Fitting a minibinder to a histidine kinase

The surface this binder covers, on a histidine kinase from Geodermatophilaceae, is mostly helical, with some strand and loop alongside. It mixes hydrophobic side chains with acidic and basic ones. The target sequence may represent just one domain of the kinase, and the binder is a three-helix protein of 85 residues.

Target sequence: MASPAMSRPRVPARPARGVRTEPAADPVPHPGIAPTVGDPPVERVAGRYRYDLRSGGWWWSPEMFTLFGLPCSDRPPGTEEYLRYQHAEDRIRVLEALTRAGADGRAFALETRVIRADGCERAVVLVGEPQRDRTGEVTGVEGICVDLTDGRPCDGANATDRTRALEAEVEQMRAAMASRAAIEQAKGILMLLTNCGDQVAFDLLAHISSHTHRKVRDIAEVITRSAAGQIRLPDDVRAIIRDACPPSQPLR

Starting binder: MSREEEIEEAEREYEELYRYVEERADEFSDEELFELFFLLRFLNYARKWQKESIGDPRLYRQVRKASKRLYRRIMLNIEKYERKR

This is the structural model for those sequences.
Amino acid sequence: MASPAMSRPRVPARPARGVRTEPAADPVPHPGIAPTVGDPPVERVAGRYRYDLRSGGWWWSPEMFTLFGLPCSDRPPGTEEYLRYQHAEDRIRVLEALTRAGADGRAFALETRVIRADGCERAVVLVGEPQRDRTGEVTGVEGICVDLTDGRPCDGANATDRTRALEAEVEQMRAAMASRAAIEQAKGILMLLTNCGDQVAFDLLAHISSHTHRKVRDIAEVITRSAAGQIRLPDDVRAIIRDACPPSQPLR
Amino acid sequence: MSREEEIEEAEREYEELYRYVEERADEFSDEELFELFFLLRFLNYARKWQKESIGDPRLYRQVRKASKRLYRRIMLNIEKYERKR
């Protein structure tokens, strides 16, 4: 019958009802690319991630790999290895934040220290929000990791104002990353539905936006949530997408 | 109790909880079981870190406290789920 997977694999995973399989984690290879020294001030680096509570698996954006000093791949580190990239003093705080998000549905924002694969330390803010299915059950954690190392507006004499300013900046970045993520997800959905390339998918989003008088980010969110089964696609949006699909192919 | 004895205790606690849930898996709903094994996976990570941190007393104590909190949460969740039946 059901067999859950553990780090000592004595019990296999419970039989799936749409649960993703838990990955077996191997170390990822290192790229040879080093960061440039002495560059002018730049925008903060922020990576995106998703953690699947049922499988224990991760998805990482390319920026997450860069932040951790790892080669970009479609297989991020497993949870145990991910936590080892956290400074030893911060690991428990990260573990507890993920536990609360998964078990209590609590969002979090946490300053941590990442020890990159090359050994260099990066100060980051780890932001996470619980992801829920249609019944309200928490199925994962999604969020961002923001590199603070090069751009900290730090003055110890004004710690309260600095903390508030950082929280506002992180919230602005979280909102911007969520909007960008929705657009990229919607492009992927449209590429699959219409058998088009990335540029054509974006043009289709822009076309829908123009014709329905809605912002591109709002259209992207509607498409993404509709594909997840959370809402029904509005009739005007559906009609435009249907017209973009060849009528000679069956739709499923 | 010595730290070595505390590490052995943590190992037994994890093993006993894991076995308890495994043996009664059919008595929990899918959602309950996913949560329990998610928490057990994290308890196992904390237990390993407790052992690894034995040479750093401040870190060891921090990890041990977190491990015990997670253990208690799993126990409370099991009690809650069994009362529903």
């Amino acid at each position: 019958m059901a067999s859950p997977a553990m780090s000592r694999p004595r019990v296999p995973a419970r039989p799936a009802r749409g649960v993703r399989t838990e990955p077996a984690a191997d170390p990822v290879p290192h790229p040879g690319i080093a960061p440039t020294v002495g560059d002018p001030p730049v925008e903060r680096v922020a990576g995106r991630y998703r953690y699947d509570l049922r499988s224990g698996g991760w998805w990482w954006s390319p920026e997450m790999f860069t932040l951790f000093g790892l080669p970009c791949s479609d297989r991020p580190p497993g949870t145990e290895e991910y936590l080892r990239y956290q400074h030893a003093e911060d690991r428990i705080r990260v573990l507890e934040a993920l536990t609360r998000a998964g078990a209590d549905g609590r969002a979090f924002a946490l300053e941590t220290r990442v020890i990159r694969a090359d050994g260099c330390e990066r100060a980051v803010v780890l932001v996470g929000e619980p992801q829920r299915d249609r019944t309200g059950e928490v199925t994962g954690v999604e969020g961002i990791c923001v590199d603070l190392t090069d751009g900290r507006p730090c003055d110890g004499a004004n710690a309260t104002d600095r903390t508030r300013a950082l929280e506002a900046e992180v919230e602005q970045m979280r909102a911007a990353m969520a909007s960008r993520a929705a657009i990229e997800q919607a492009k992927g959905i449209l590429m699959l539905l219409t058998n088009c390339g990335d540029q054509v998918a974006f043009d289709l989003l822009a076309h829908i936006s123009s014709h329905t008088h809605r912002k591109v980010r709002d259209i992207a969110e509607v498409i993404t949530r509709s594909a997840a089964g959370q809402i029904r696609l509005p009739d005007d949006v559906r009609a435009i997408i249907r017209d973009a699909c060849p009528p000679s192919q069956p739709l499923r | 109790m010595s730290r070595e004895e505390e590490i052995e205790e943590a190992e037994r606690e994890y093993e006993e909880l894991y076995r308890y849930v495994e043996e009664r898996a059919d008595e929990f709903s899918d959602e309950e079981l996913f949560e329990l094994f998610f928490l057990l996976r994290f308890l196992n990570y904390a237990r390993k870190w407790q052992k690894e941190s034995i040479g750093d007393p401040r870190l060891y104590r921090q990890v041990r406290k977190a491990s015990k909190r997670l253990y208690r949460r799993i126990m409370l969740n099991i009690e809650k789920y069994e009362r529903k039946r």

All structures and binding outcomes here come from computation, and none is measured. Each mutant is built from, and compared with, the best design so far, called the reference. Swaps are always in the binder, and the residues they touch are the target's.

Q: Binder Phe34 rests against target Arg54, while Gln62 has no steady partner. Are Phe34Thr and Gln62Glu together good or bad for binding?

A: Good, with a large predicted gain. Thr34 touches both Leu53 and Arg54, and Glu62 still has no steady contact. A compact side chain may fit this target loop better, though neither swap is tested alone. This mutant becomes the reference.

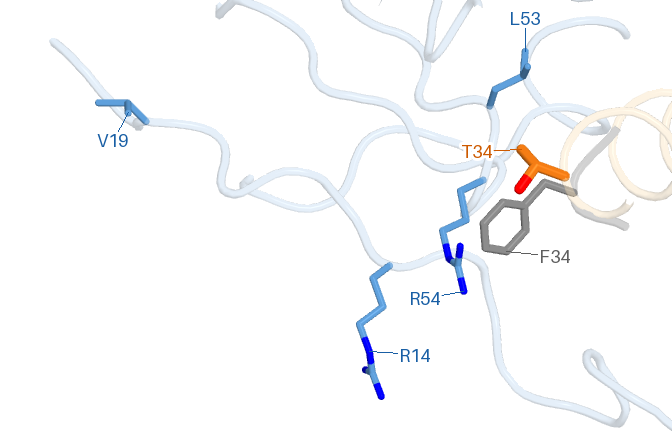
Phe34Thr near target Leu53 and Arg54, with the old side chain gray, the new one orange and target residues blue. These views use one predicted model apiece and draw its polar contacts as dashes; some don't hold up in repeat predictions, and the text doesn't count them.

Q: Binder Arg41 hydrogen-bonds to the backbone of target Leu53, Glu52 forms a salt bridge with Arg84, and Glu22 has no regular contact. Would you expect Glu22Phe, Arg41Asp and Glu52Gln to destabilise the complex?

A: Yes, it is likely much less stable, and no reliable pose emerges. An aspartate side chain cannot stand in for arginine as a hydrogen-bond donor, and glutamine lacks the charge for a salt bridge, so either loss could contribute.

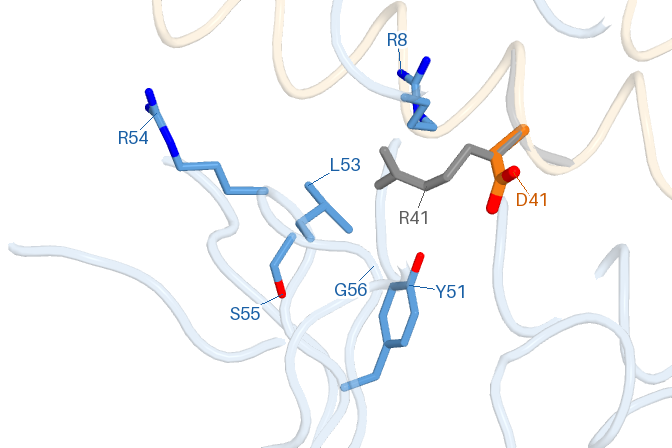
Arg41Asp overlaid on the reference pose, beside target Leu53, Arg54 and Ser55.

Q: Binder Trp49 lies against target Leu83, Arg91, Ile92 and Leu95. Which way, if any, does binding move with Trp49Leu?

A: Upward: predicted binding improves. Leu49 keeps only Arg91 and Ile92, but the binder shifts so that its Phe38 reaches target Ala103 and its Glu52 pairs with Arg91. Less bulk may let the helix seat better, even though binder Asp56 now approaches the like-charged target Glu89. This is the new reference.

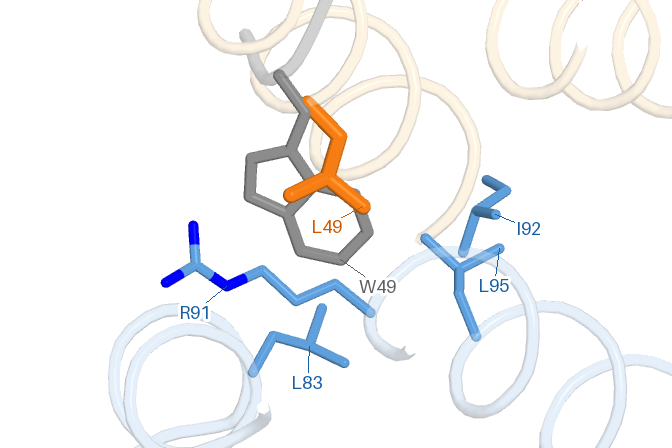
Trp49Leu among target Leu83, Arg91, Ile92 and Leu95.

Q: Binder Thr34 touches target Leu53 and now hydrogen-bonds to Arg54. Phe38 nestles among Tyr51, Leu53, Thr99, Gly102 and Ala103, while Tyr45 covers Thr79, Glu80 and Leu83. Good or bad for binding: Thr34Leu, Phe38Leu and Tyr45Trp?

A: Bad, by a wide predicted margin, with no dependable placement. Three contact points on the binder's second helix change shape at once, so the blame cannot be divided.

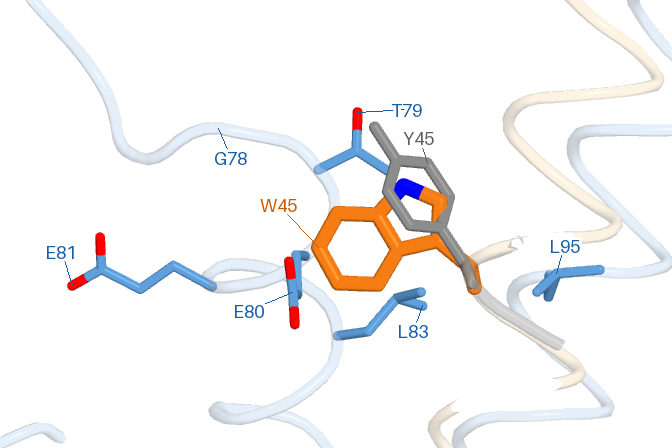
Tyr45Trp overlaid on the reference pose, near target Thr79, Glu80 and Leu83.

Q: Binder Phe38 fills the pocket by target Leu53, Ala46 grazes Ile92 and Leu95, and Val63 leans on Ile92. Should Phe38Leu, Ala46Val and Val63Leu destabilise the complex?

A: Yes, the predicted loss is large and the pose is uncertain. Removing the ring may leave a gap, while the two larger side chains may crowd target Ile92.

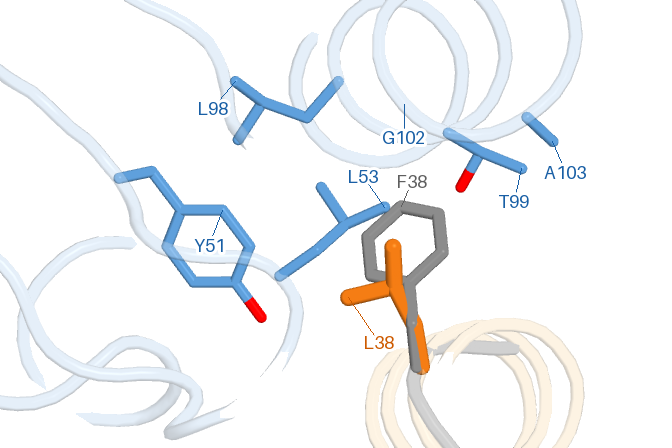
Phe38Leu overlaid on the reference pose, among target Tyr51, Leu53, Thr99 and Gly102.

Q: Binder Glu31 touches target Glu137, Lys48 forms a salt bridge with Glu80, and Val63 meets Ile92. In which direction, if any, do Glu31Met, Lys48Glu and Val63Met take binding?

A: Steeply downward in the prediction, without a convincing pose. The charge reversal is a plausible cause, since it would put an acid beside target Glu80, but the methionines may matter too.

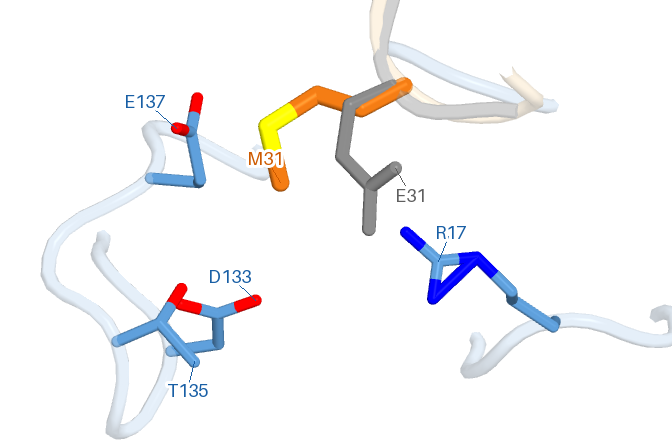
Glu31Met overlaid on the reference pose, near target Asp133, Thr135 and Glu137.

Q: Binder Glu35 brushes target Ala103, Phe42 contacts Tyr51, Thr79, Leu95 and Leu98, and Lys48 pairs with Glu80. Are Glu35Ala, Phe42Ile and Lys48Arg good or bad for binding?

A: Bad: modelled binding is far weaker, and the binder cannot be placed with confidence. Isoleucine stays hydrophobic and arginine stays positive, which suggests that preserving chemical class is not enough, although the lost Glu35 could also contribute.

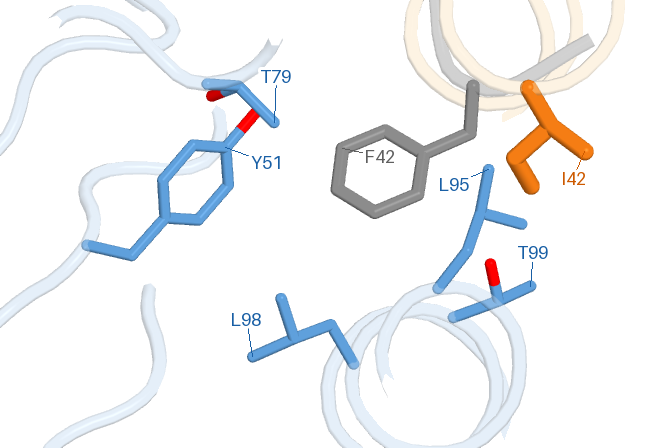
Phe42Ile overlaid on the reference pose, among target Tyr51, Thr79, Leu95 and Leu98.

Q: Binder Arg41 bonds to the backbone of target Leu53, Leu49 touches Arg91 and Ile92, and Glu62 now also meets Ile92. Would you expect Arg41Leu, Leu49Val and Glu62Asp to destabilise the complex?

A: Yes, it is likely destabilised a great deal, with no trustworthy pose. Leucine cannot make arginine's hydrogen bond, and the two shortened side chains may fall short of target Ile92.

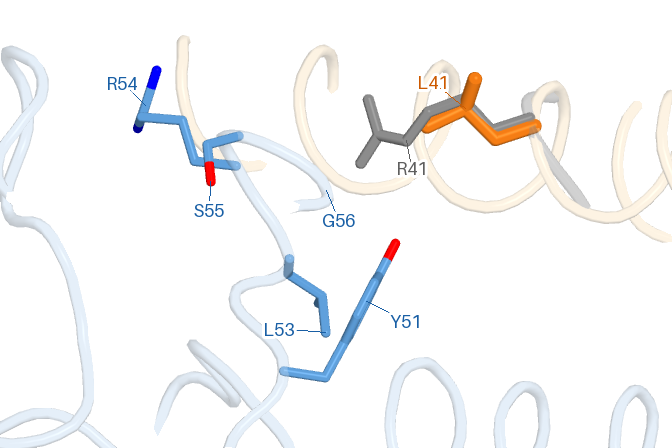
Arg41Leu overlaid on the reference pose, beside target Leu53, Arg54 and Ser55.

Q: Binder Thr34 hydrogen-bonds to target Arg54, and Phe42 sits against Tyr51, Thr79, Leu95 and Leu98. What direction, if any, does binding take with Thr34Val and Phe42Gln?

A: Downward: predicted binding deteriorates sharply, and the pose is unresolved. Valine resembles threonine in shape but lacks its hydroxyl, which may matter beside Arg54. This pair alone cannot show which swap is responsible.

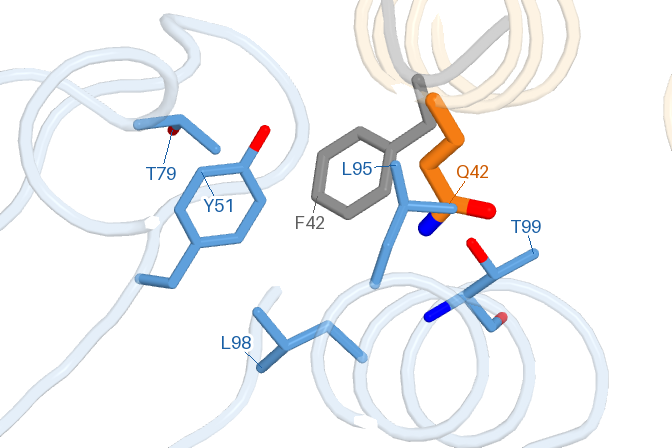
Phe42Gln overlaid on the reference pose, near target Tyr51, Leu95 and Thr99.

Q: Binder Glu31 lies against target Glu137, and Leu49 against Arg91 and Ile92. Good or bad for binding: Glu31Lys with Leu49Arg?

A: Neither, as predicted binding stays about level. Lys31 gains a salt bridge to Glu137 and Arg49 one to Glu80, but Arg49 also sits near the positive Arg91. The pose shifts, costing binder Thr34 its hydrogen bond and Phe42 and Lys48 some packing. Gains and losses appear to cancel, and the reference stays.

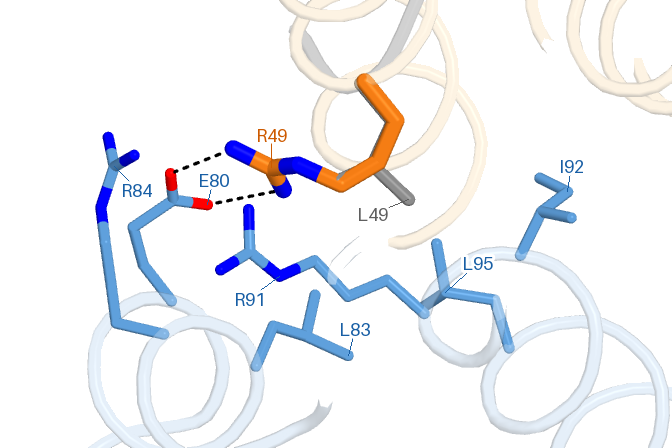
Leu49Arg near target Glu80, Arg91 and Ile92.

Q: Binder Phe38 occupies the target's Leu53 pocket, Tyr45 covers Thr79, Glu80 and Leu83, and Leu49 meets Arg91 and Ile92. Would Phe38Thr, Tyr45Thr and Leu49Trp destabilise the complex?

A: Yes, severely, according to the prediction. The binder adopts a different pose: Thr38 skims Arg48 and Ile144, Thr45 meets Val127 and Glu129, and Trp49 lies on Arg106, Ala107 and Phe108. The two lost rings probably help hold it at the original site.

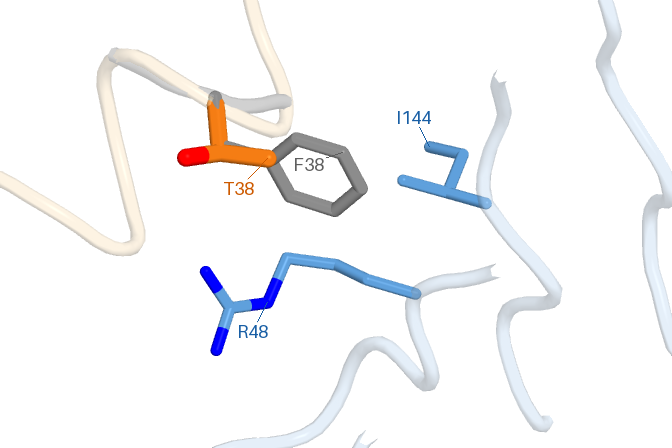
Phe38Thr near target Arg48 and Ile144, with the old binder overlaid on the new pose.

Q: Binder Phe38 contacts target Tyr51, Leu53, Thr99, Gly102 and Ala103. Does Phe38Ser alone move binding up, down or not at all?

A: Far down in the prediction, leaving no credible pose. This single swap ties the loss to position 38. A small polar serine presumably cannot fill the largely nonpolar space that the ring occupies.

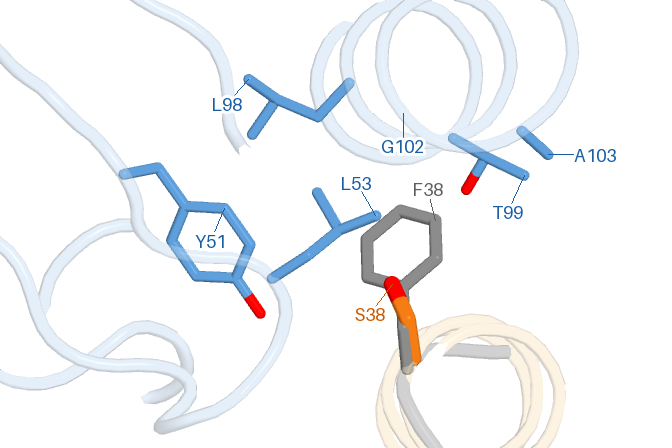
Phe38Ser overlaid on the reference pose, among target Tyr51, Leu53, Thr99 and Gly102.

Q: Binder Phe38 sits in that same pocket, Tyr45 lies over target Thr79, Glu80 and Leu83, and Glu52 pairs with Arg84 and Arg91. Are Phe38Ile, Tyr45Trp and Glu52Asp good or bad for binding?

A: Very bad, as computed, and no clear pose results. Branched isoleucine may be a poor substitute for a flat ring, tryptophan may be too large, and aspartate may not reach the arginines.

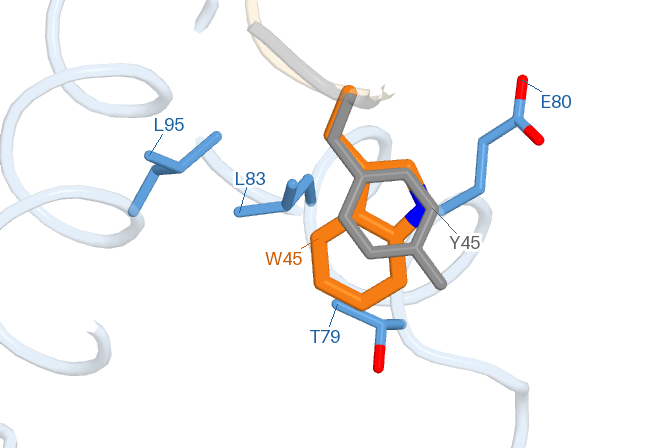
Tyr45Trp overlaid on the reference pose, beside target Thr79, Glu80, Leu83 and Leu95.

Q: Binder Glu35 only just reaches target Ala103, at the edge of the pocket holding binder Phe38. Would you expect Glu35Arg and Phe38Tyr to destabilise the complex?

A: Yes, it is likely far less stable. Yet in the shifted pose Arg35 pairs with Glu137 and hydrogen-bonds to the backbone of Gly102 and Ala103, while Tyr38 bonds to the backbone of Leu98 and Thr99. Binder Phe42 trades target Thr79 for Thr99. These contacts do not explain the loss, though burying a hydroxyl may be costly.

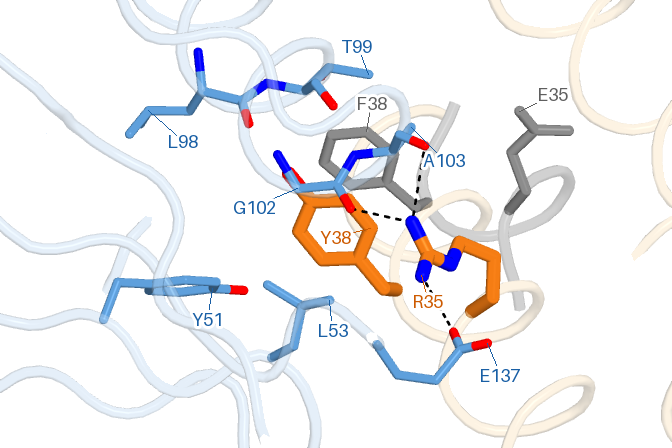
Phe38Tyr and Glu35Arg near target Leu98, Thr99, Gly102, Ala103 and Glu137.

Q: Binder Asp30 lightly touches target Arg54, Phe38 fills the Leu53 pocket, and Ala46 grazes Ile92 and Leu95. Which way, if any, does binding go with Asp30Gly, Phe38Met and Ala46Val?

A: Downward, with a large predicted loss and no firm placement. Flexible methionine may not replace a rigid ring, and both glycine and valine tend to be unfavorable in helices.

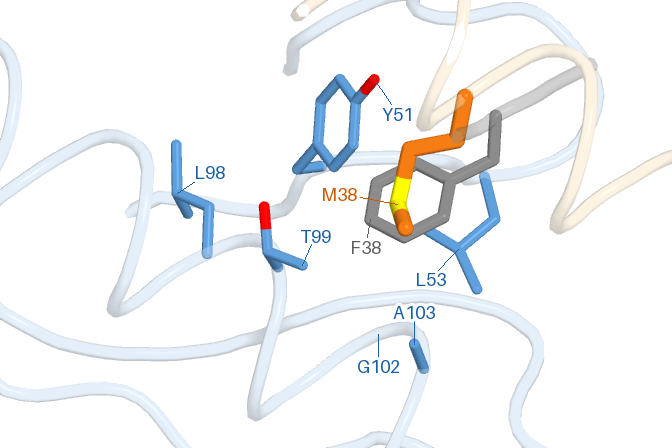
Phe38Met with target Tyr51, Leu53, Thr99 and Gly102.

Q: Binder Thr34 touches target Leu53 and bonds to Arg54, Glu62 rests on Ile92, and Lys68 has no lasting contact. Good or bad for binding: Thr34Tyr, Glu62Gln and Lys68Arg?

A: Bad: predicted binding weakens. The pose shifts, and Tyr34 rests on Arg54 without the hydrogen bond or the Leu53 contact. Gln62 keeps Ile92, and Arg68 finds no steady partner. This nearly reverses the first mutant, again suggesting a preference for Thr34, Glu62 or both.

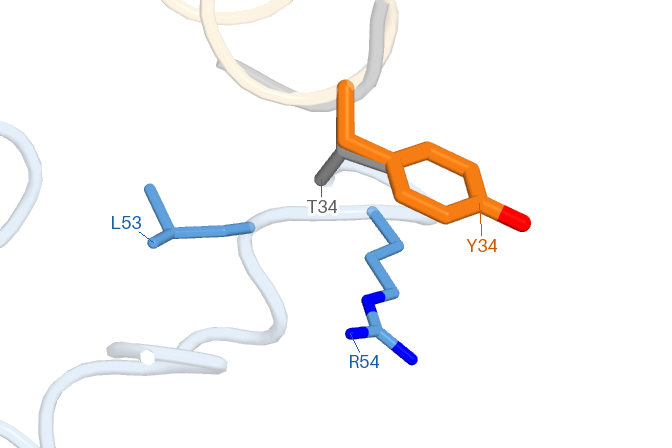
Thr34Tyr beside target Leu53 and Arg54.

Q: Binder Phe42 contacts target Tyr51, Thr79, Leu95 and Leu98, Val63 touches Ile92, and Arg3 has no steady partner. Would you expect Arg3Ala, Phe42Gln and Val63Ala to destabilise the complex?

A: No, it is likely stabilised, and this mutant becomes the reference. Gln42 lies against Leu95 and hydrogen-bonds to its backbone and to Thr99, while Ala63 keeps Ile92. The pose shifts, bringing binder Tyr45 onto target Leu95 and Leu59 onto Ala88. Binder Asp56 moves away from target Glu89, though Glu52 nears another target acid, Glu80.

Hydrogen bonds may make up for the lost ring. Since Phe42Gln fares badly alongside Thr34Val, the accompanying swaps seem to matter, and no single one earns the credit.

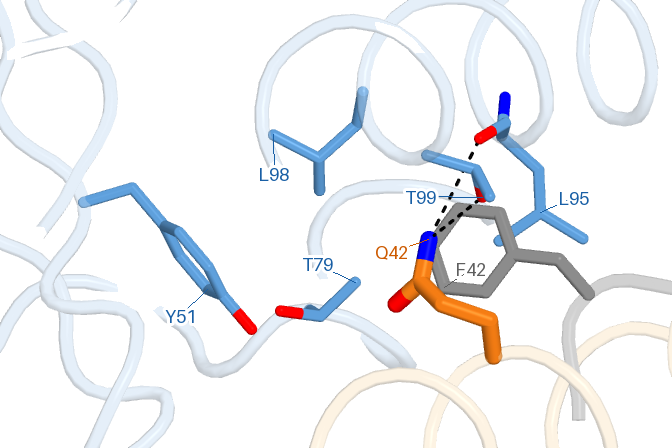
Phe42Gln among target Tyr51, Thr79, Leu95, Leu98 and Thr99.

Q: Binder Leu59 touches target Ala88 and Glu89, and Ala63 touches Ile92. In which direction, if any, do Leu59Val and Ala63Ser move binding?

A: Neither way: predicted binding is about the same. Val59 keeps only Glu89, and Ser63 still meets Ile92. Binder Glu62 loses Ile92, while Gln42 gains packing against Thr99. This part of the third helix seems to tolerate modest changes, and the reference is kept.

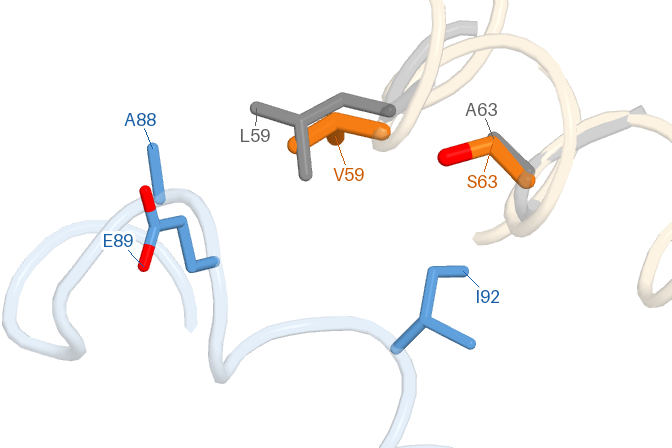
Leu59Val and Ala63Ser near target Ala88, Glu89 and Ile92.

The best design overall carries Arg3Ala, Phe34Thr, Phe42Gln, Trp49Leu, Gln62Glu and Val63Ala. It is predicted to bind far better than the starting binder, and its interface is modelled with confidence.

Final binder: MSAEEEIEEAEREYEELYRYVEERADEFSDEELTELFFLLRQLNYARKLQKESIGDPRLYREARKASKRLYRRIMLNIEKYERKR

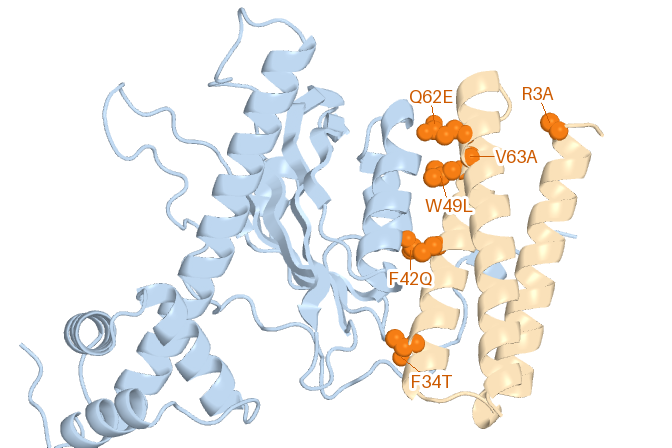
The final complex, with the target pale blue, the binder pale orange and side chains that differ from the start as orange spheres.

What does this target want from a binder? The predictions favor a second helix anchored by Phe38 in the pocket formed by target Tyr51, Leu53, Thr99, Gly102 and Ala103. Every mutant that replaces this ring fares far worse, although only serine is tested alone. At binder position 49 they favor leucine over tryptophan. With less certainty, because the swaps come in groups, they favor a small hydroxyl-bearing Thr34 at the target loop, Arg41 bonding to the Leu53 backbone, Gln42 bonding to Leu95 and Thr99, and Tyr45 spanning Thr79, Glu80, Leu83 and Leu95.

Around that core, the favored design matches charges: binder Lys48 with target Glu80, Glu52 with Arg84, and, on the third helix, the untested Arg58, Arg69 and Arg73 with Glu89, Glu96 and Asp104. A small residue at binder position 63 appears to suit target Ile92. The predictions argue against replacing Phe38 and, more tentatively, against removing Arg41, reversing the charge of Lys48 or adding bulk at binder positions 46 and 63. Extra salt bridges and hydrogen bonds do not by themselves improve predicted binding, so each swap is best judged by how the whole binder sits afterwards.